# Nanobody substitutions against a Cellvibrio DUF2442 protein

The target was a DUF2442 domain-containing protein from Cellvibrio sp. PSBB006, possibly just one domain of it. The site spanned helices and loops, mixing aromatic and aliphatic side chains with acidic ones.

Target sequence: MPELSVKKAKHIKSHILDIEFSDGEHRLVDFAPFIFSVGHPDYERYKSESGFLTFKIEDGNLNWDDYTMIFPVEDLYSGKLAR

Starting nanobody, 120 residues: EVQLVESGGGLVQAGGSLRLSCAASGFDFRILLATWYRQAPGKEREWVAAIYRPGPTVYADSVKGRFTISRDNSKNTVYLQMNSLKPEDTAVYYCNVLVKRPGRPVKQYWGQGTQVTVSS

Numbering runs sequentially along each chain, without an antibody scheme. Nothing was measured: the structures were predicted, and each outcome came from comparing their computed interface scores. Every trial was built on and judged against the best design so far, called the template.

## Trial 1: L32M/Y52R

Binder Leu32 in CDR1 lay against target Tyr67 and Ile70, and Tyr52 in CDR2 against target Phe34. The variant scored below the template. No reliable binding arrangement emerged. Burying a charge beside Phe34 may have been costly, but the substitutions were not separated.

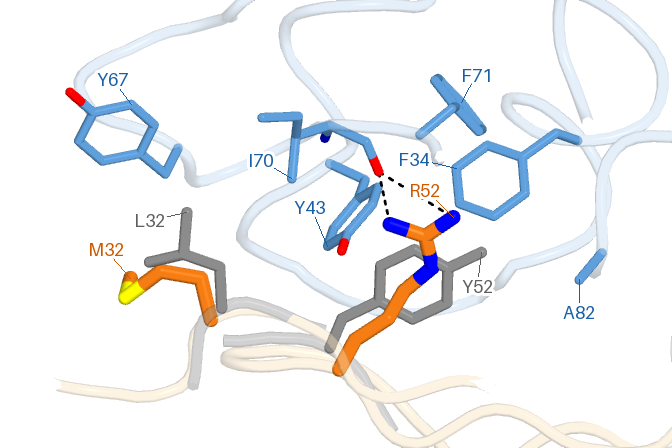
Y52R and L32M near target Phe34, Tyr67 and Ile70, with old side chains gray, new ones orange and target residues blue. The close-ups each come from a single predicted structure, whose polar contacts are dashed; a bond that most other predictions lack is treated as absent in the text.

## Trial 2: Q108H

In CDR3, binder Gln108 hydrogen-bonded to target Glu74. With histidine, predicted affinity fell. The model could not place the binder confidently, so any explanation is tentative, but a short, rigid ring may have reached Glu74 poorly.

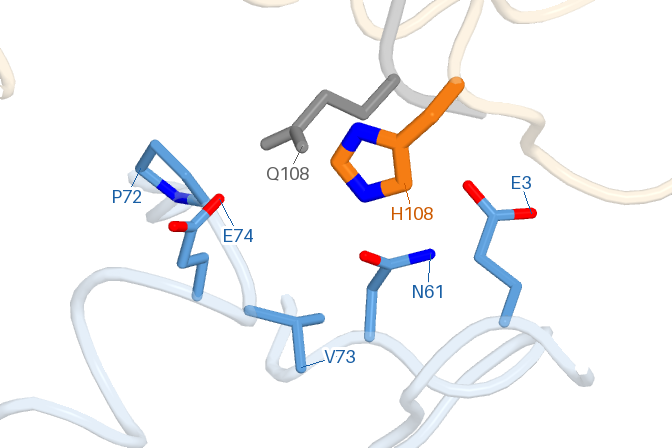
Q108H near target Pro72, Val73 and Glu74.

## Trial 3: Q108E

The same Gln108, partner of target Glu74, became an acid. This was predicted to be tolerated, with essentially no change. Glu108 lost the hydrogen bond and only grazed target Glu3 and Pro72, suggesting that the bond had contributed little.

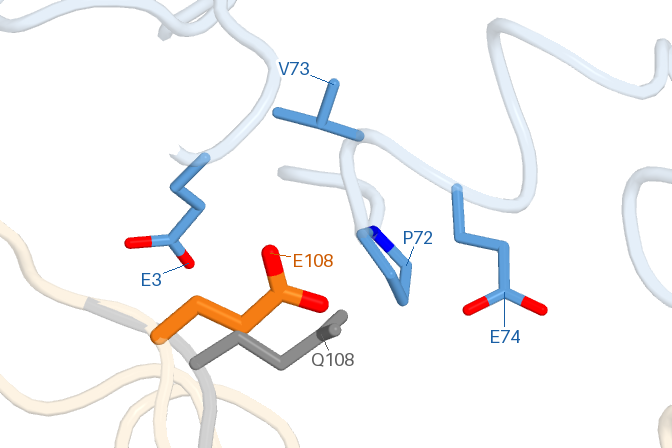
Q108E beside target Glu3, Pro72 and Glu74.

## Trial 4: V58I/Y59T

In CDR2, binder Val58 rested on target Ala82 and Arg83, while Tyr59 brushed Arg83. The pair scored level with the template and was not kept. Ile58 met target Val38 instead, and Thr59 had no lasting partner. Binder Arg53 gained a salt bridge to target Asp66 but lost its hydrogen bond to Thr68, so gains and losses may have cancelled.

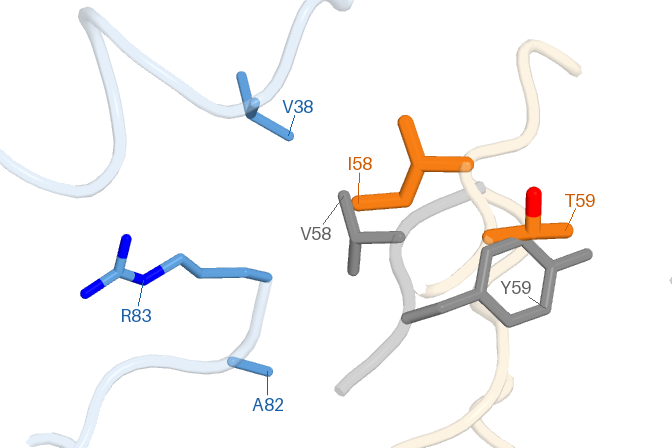
V58I and Y59T with target Val38, Ala82 and Arg83.

## Trial 5: Y52I/Y59F

Binder Tyr52 contacted target Phe34, and Tyr59 lightly touched target Arg83. Predicted affinity stayed about the same, and the template stood. The binder repositioned, with Ile52 against target His40 and Phe59 free. Binder Val106 gained contacts with target Asn61, perhaps offsetting lost CDR1 packing against Ile70 and Pro72.

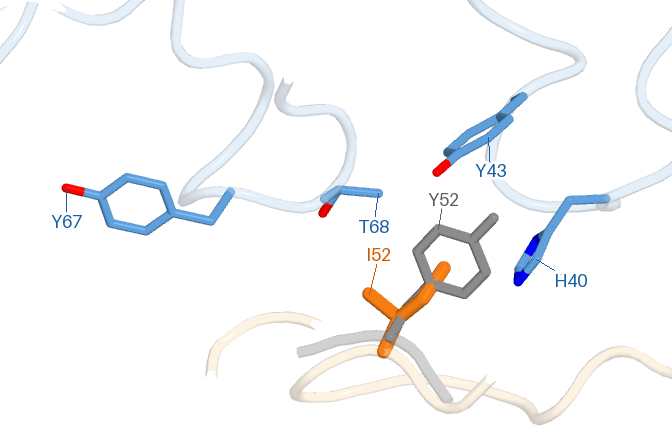
Y52I near target His40 and Tyr43, with the old binder overlaid on the new pose.

## Trial 6: L32T/Y52R/R104F/V106R

Binder Leu32 and Val106 both leaned on target Tyr67, with Leu32 also reaching Ile70. Tyr52 met target Phe34, and Arg104 skimmed target Asp59. This variant scored far below the template. It had no dependable docking geometry. Polar or charged groups at formerly hydrophobic contacts are a plausible cause, though no single substitution can be blamed.

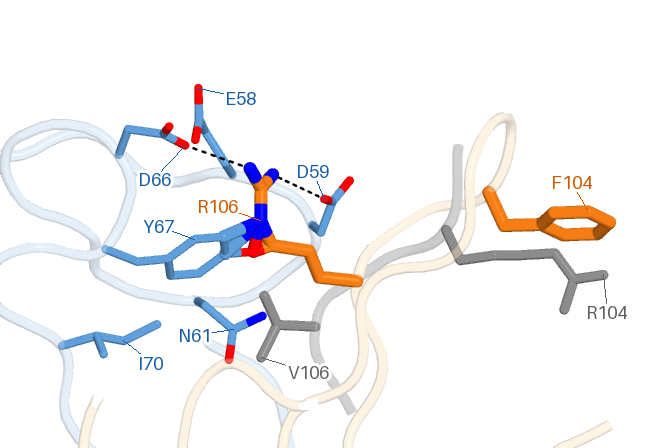
V106R and R104F near target Asp59, Asn61, Tyr67 and Ile70.

## Trial 7: K100L/Q108L

Binder Lys100 in CDR3 formed a salt bridge with target Asp59 and lay along Tyr67, while Gln108 bonded to target Glu74. The score hardly moved, leaving the template in place. In an altered orientation, Leu100 kept target Tyr67 and Leu108 settled on Pro72. Nonpolar contact and a new bridge from binder Arg53 to target Asp66 may have made up for the lost polar pairs.

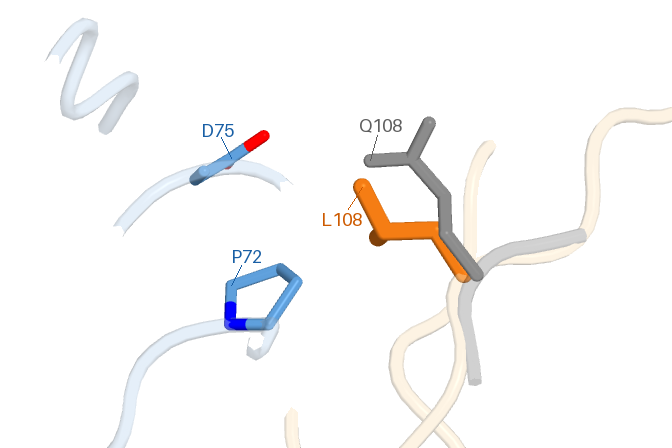
Q108L near target Pro72 and Asp75, with the old binder overlaid on the new pose.

## Trial 8: R30I/R53I/V58K/R104Y

Binder Arg30 in CDR1 bridged to target Asp66. Arg53 hydrogen-bonded to the target's Asp66 backbone and Thr68, and lay against Tyr67. Val58 touched target Ala82 and Arg83, and Arg104 grazed Asp59. The combination was predicted to be damaging. Its placement was uncertain, but removing these arginines from an acidic surface while putting lysine near target Arg83 probably made a poor electrostatic match.

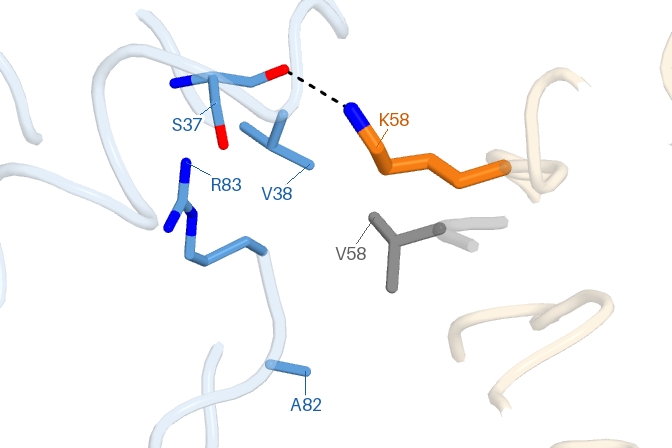
V58K near target Val38, Ala82 and Arg83.

## Trial 9: Q108R

Binder Gln108 still held its hydrogen bond to target Glu74. The arginine variant was predicted to bind more tightly and became the template. Arg108 lay across target Pro72 and formed a salt bridge with Glu74, although binder Tyr37 lost its bond to target Asp75. Arginine probably suited this spot because its long stem could cover the proline while its charged tip reached the acid.

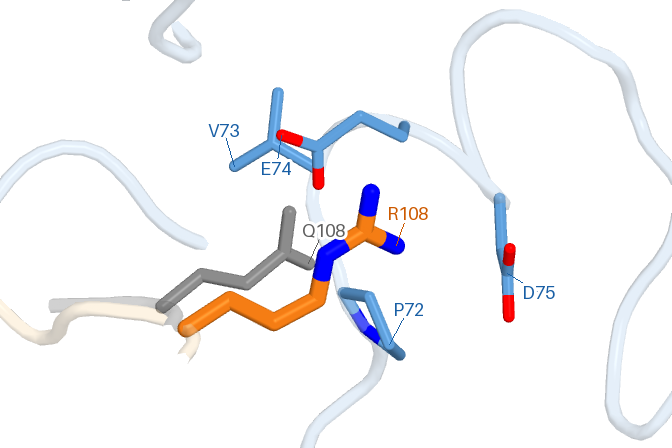
Q108R with target Pro72, Glu74 and Asp75.

## Trial 10: R53N

In the new template, binder Arg53 hydrogen-bonded to target Thr68 and the Asp66 backbone. Asparagine was inferior by the score. It made only glancing contact with target Tyr43, Asp66, Tyr67 and Thr68, and was probably too short to reproduce those bonds.

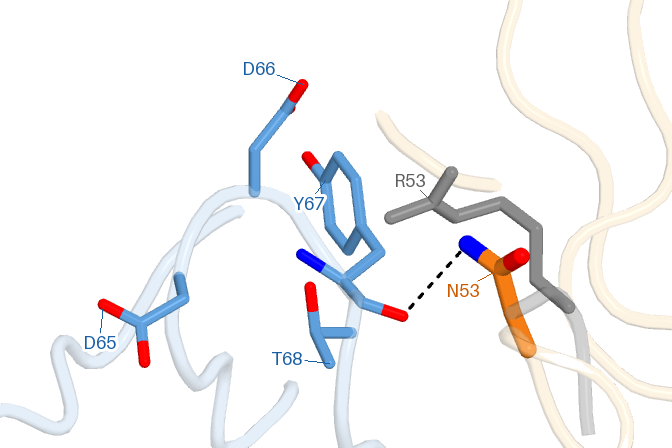
R53N beside target Asp66, Tyr67 and Thr68.

## Trial 11: R53Q

A longer amide replaced Arg53 and its bonds to target Asp66 and Thr68. Predicted affinity fell. Gln53 merely brushed target Tyr67 and Thr68, and binder Val106 lost target Ile70. Apparently a neutral amide of either length could not stand in for arginine.

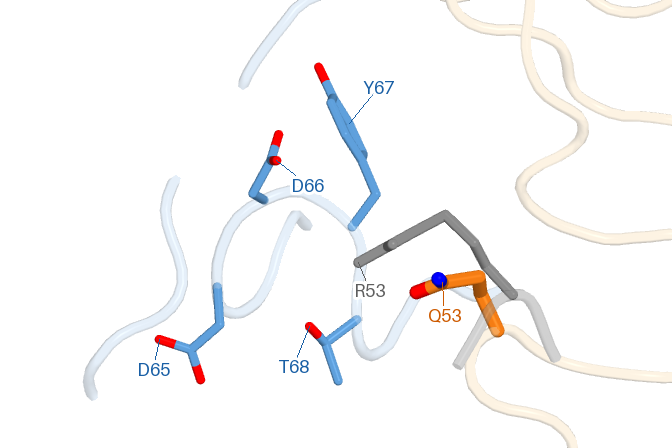
Q53 in the R53Q variant, with target Asp66, Tyr67 and Thr68.

## Trial 12: R30L/R108Y

Binder Arg30 paired with target Asp66, while Arg108 covered Pro72 and paired with Glu74. The variant was predicted to bind more weakly. The binder moved, leaving Leu30 without a stable partner. Tyr108 kept target Pro72 and hydrogen-bonded to Asn61 and the Val73 backbone, which apparently did not compensate for the lost salt bridges.

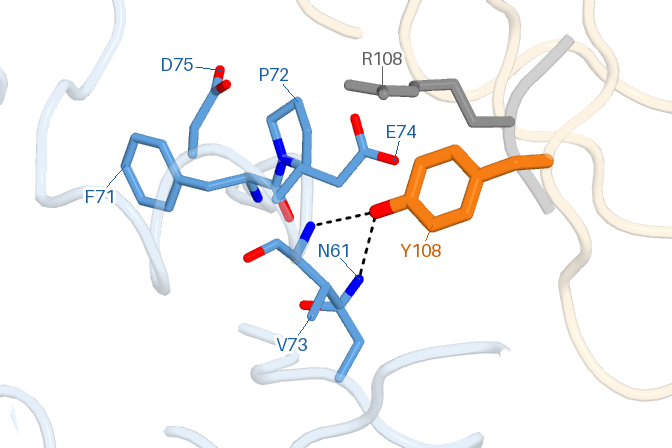
R108Y among target Asn61, Pro72, Val73 and Glu74.

## Trial 13: L32G/G55A/L98I/R104K

Binder Leu32 contacted target Tyr67 and Ile70, and Leu98 in CDR3 spanned target Ile70 and Pro72. Gly55 had no regular partner, and Arg104 grazed target Asp59. The set scored below the template. Gly32 and Ala55 made no persistent contact, Ile98 kept only target Pro72, and the Lys104 backbone bonded to target Asn61. Thinner coverage of Ile70 may have mattered, as may the loss of bridges to target Asp66 and Asp59.

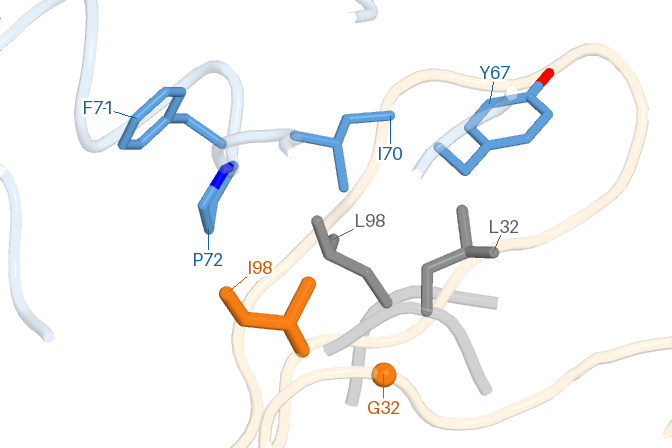
L98I and L32G around target Tyr67, Ile70 and Pro72.

## Trial 14: R53L/P56M

Binder Arg53 bonded to target Asp66 and Thr68, and Pro56 in CDR2 sat against target His40 and Tyr43. The pair was predicted to be tolerated without gain and was not kept. Leu53 hardly engaged the target, while Met56 covered its His40 and Pro41. That packing, or a new bridge from binder Arg101 to target Glu3, may have balanced the lost bonds to Asp66 and Thr68.

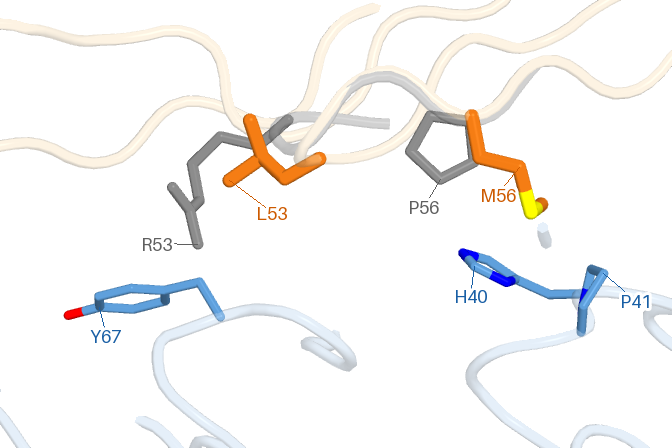
P56M and R53L near target His40, Pro41 and Tyr67, with the old binder overlaid on the new pose.

## Trial 15: R30M

Binder Arg30, salt-bridged to target Asp66, was changed alone. Methionine was predicted to be damaging. Met30 found no consistent contact, and binder Val106 lost target Ile70. A nonpolar side chain probably had nothing to offer at this acidic edge.

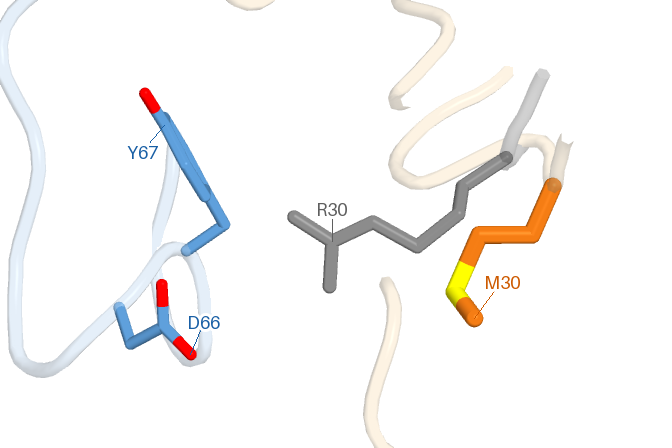
R30M near target Asp66 and Tyr67.

## Trial 16: R30N/P54V

Binder Arg30 bridged to target Asp66, and Pro54 in CDR2 rested on target Thr68. Predicted affinity rose, and both substitutions entered the template. Asn30 had no stable partner and Val54 only skimmed target Asp42, so their own contacts do not explain the gain. Elsewhere, binder Arg101 bridged to target Glu3 and Pro56 reached Pro41, while Lys100 lost Asp59. The Arg30 bridge was evidently dispensable here.

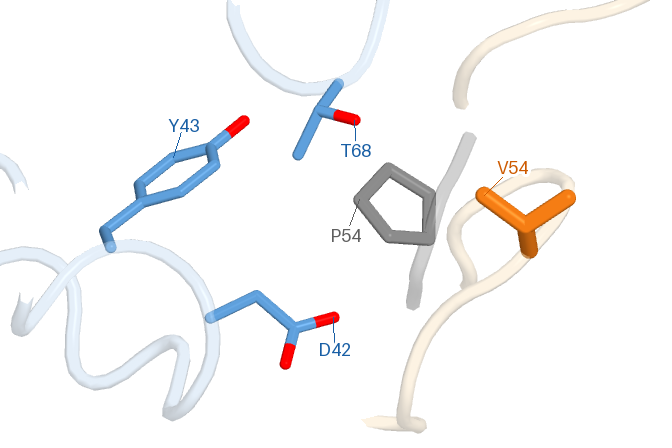
P54V near target Asp42, Tyr43 and Thr68.

## Trial 17: R53K/V106I

Binder Arg53 now bonded to the target's Asp66 backbone. Val106 lay against target Tyr67, Ile70 and Pro72, with a backbone bond to Asn61. The variant was far inferior by the score. Lys53 had no steady partner, and Ile106 lost target Tyr67 while keeping the rest and pressing against Asn61. Loosening the hold on the target's Asp66 and Tyr67 may explain the drop, but neither substitution was tested alone.

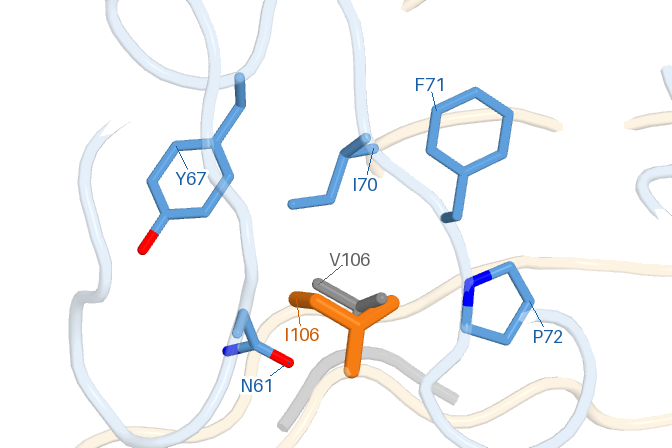
V106I among target Asn61, Tyr67, Ile70 and Pro72.

## Trial 18: Y52F/R53K/V54P/P56V

In CDR2, binder Tyr52 touched target His40, Arg53 bonded to the Asp66 backbone, Val54 grazed Asp42, and Pro56 covered His40 and Pro41. The variant scored above the template and replaced it.

The binder reseated, giving up its contacts with target Glu3. Phe52 nestled among target Phe34, Tyr43 and Phe71, an aromatic cluster that plausibly favored a ring without a hydroxyl. Lys53 kept the backbone bond, added a salt bridge to target Asp66 and lay along Tyr67. The restored Pro54 met target Asp42, Tyr43 and Thr68, while Val56 contacted His40 and Tyr43. Credit belongs to the set, especially as Lys53 had made no lasting contact in trial 17.

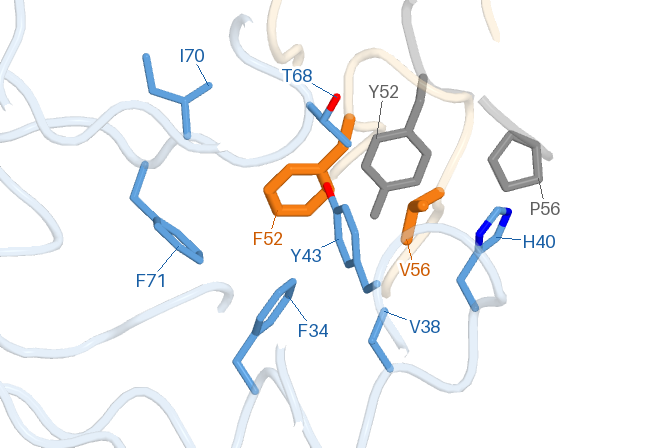
Y52F and P56V with target Phe34, His40, Tyr43 and Phe71.

## Trial 19: T57I/R108Q

Binder Thr57 in CDR2 had no regular target contact, while Arg108 covered target Pro72 and bridged to Glu74. This variant was predicted to bind more weakly and was dropped. Ile57 stayed unengaged, and Gln108 only brushed target Glu3, Pro72 and Glu74. Given trial 9, losing the arginine was the likelier cause.

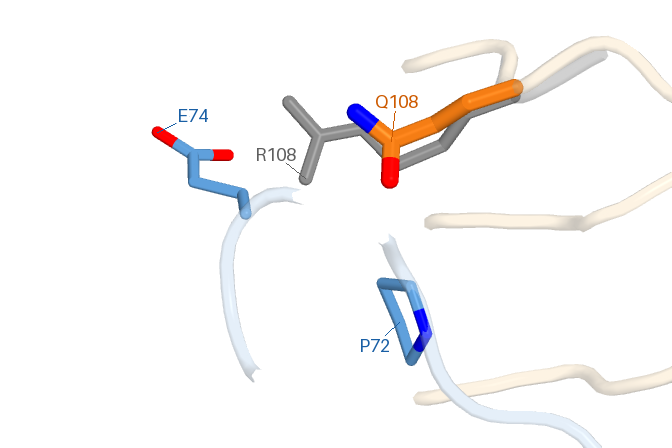
R108Q beside target Pro72 and Glu74.

## The best design and what the target wants

The trial 18 design was best overall, carrying R30N/Y52F/R53K/P56V/Q108R relative to the start, with Pro54 restored. It scored far above the starting nanobody and had a confidently predicted interface, though whether it really binds is unknown.

Final sequence: EVQLVESGGGLVQAGGSLRLSCAASGFDFNILLATWYRQAPGKEREWVAAIFKPGVTVYADSVKGRFTISRDNSKNTVYLQMNSLKPEDTAVYYCNVLVKRPGRPVKRYWGQGTQVTVSS

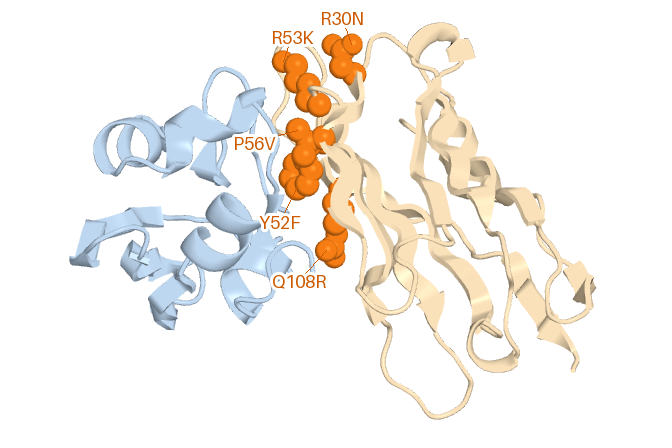
The whole final complex, with the target pale blue, the binder pale orange and side chains that differ from the start as orange spheres.

The predictions favored a hydrophobic center. Binder Leu32, Leu33, Leu98 and Val106 together covered target Tyr67, Ile70 and Pro72, and framework Trp47 rested on target Ala82 and Arg83. In CDR2, the favored combination put phenylalanine at 52 into the target's Phe34, Tyr43 and Phe71 cluster, with compact, nonpolar Pro54 and Val56 around target Tyr43.

Around that center, they favored long, positive side chains facing target acids. Binder Arg108, reaching over target Pro72 to Glu74, was the only gain traced to a single substitution. Position 53 suited arginine or, in the remodelled loop, lysine facing target Asp66. Binder Lys100 paired with target Asp59, although that bridge was not essential.

The predictions argued against histidine at binder position 108, neutral amides at 53 and nonpolar residues at 30, where asparagine was acceptable. With less certainty, because these came only in combinations, they also argued against arginine at 52 or 106, isoleucine at 106 and replacing Leu32.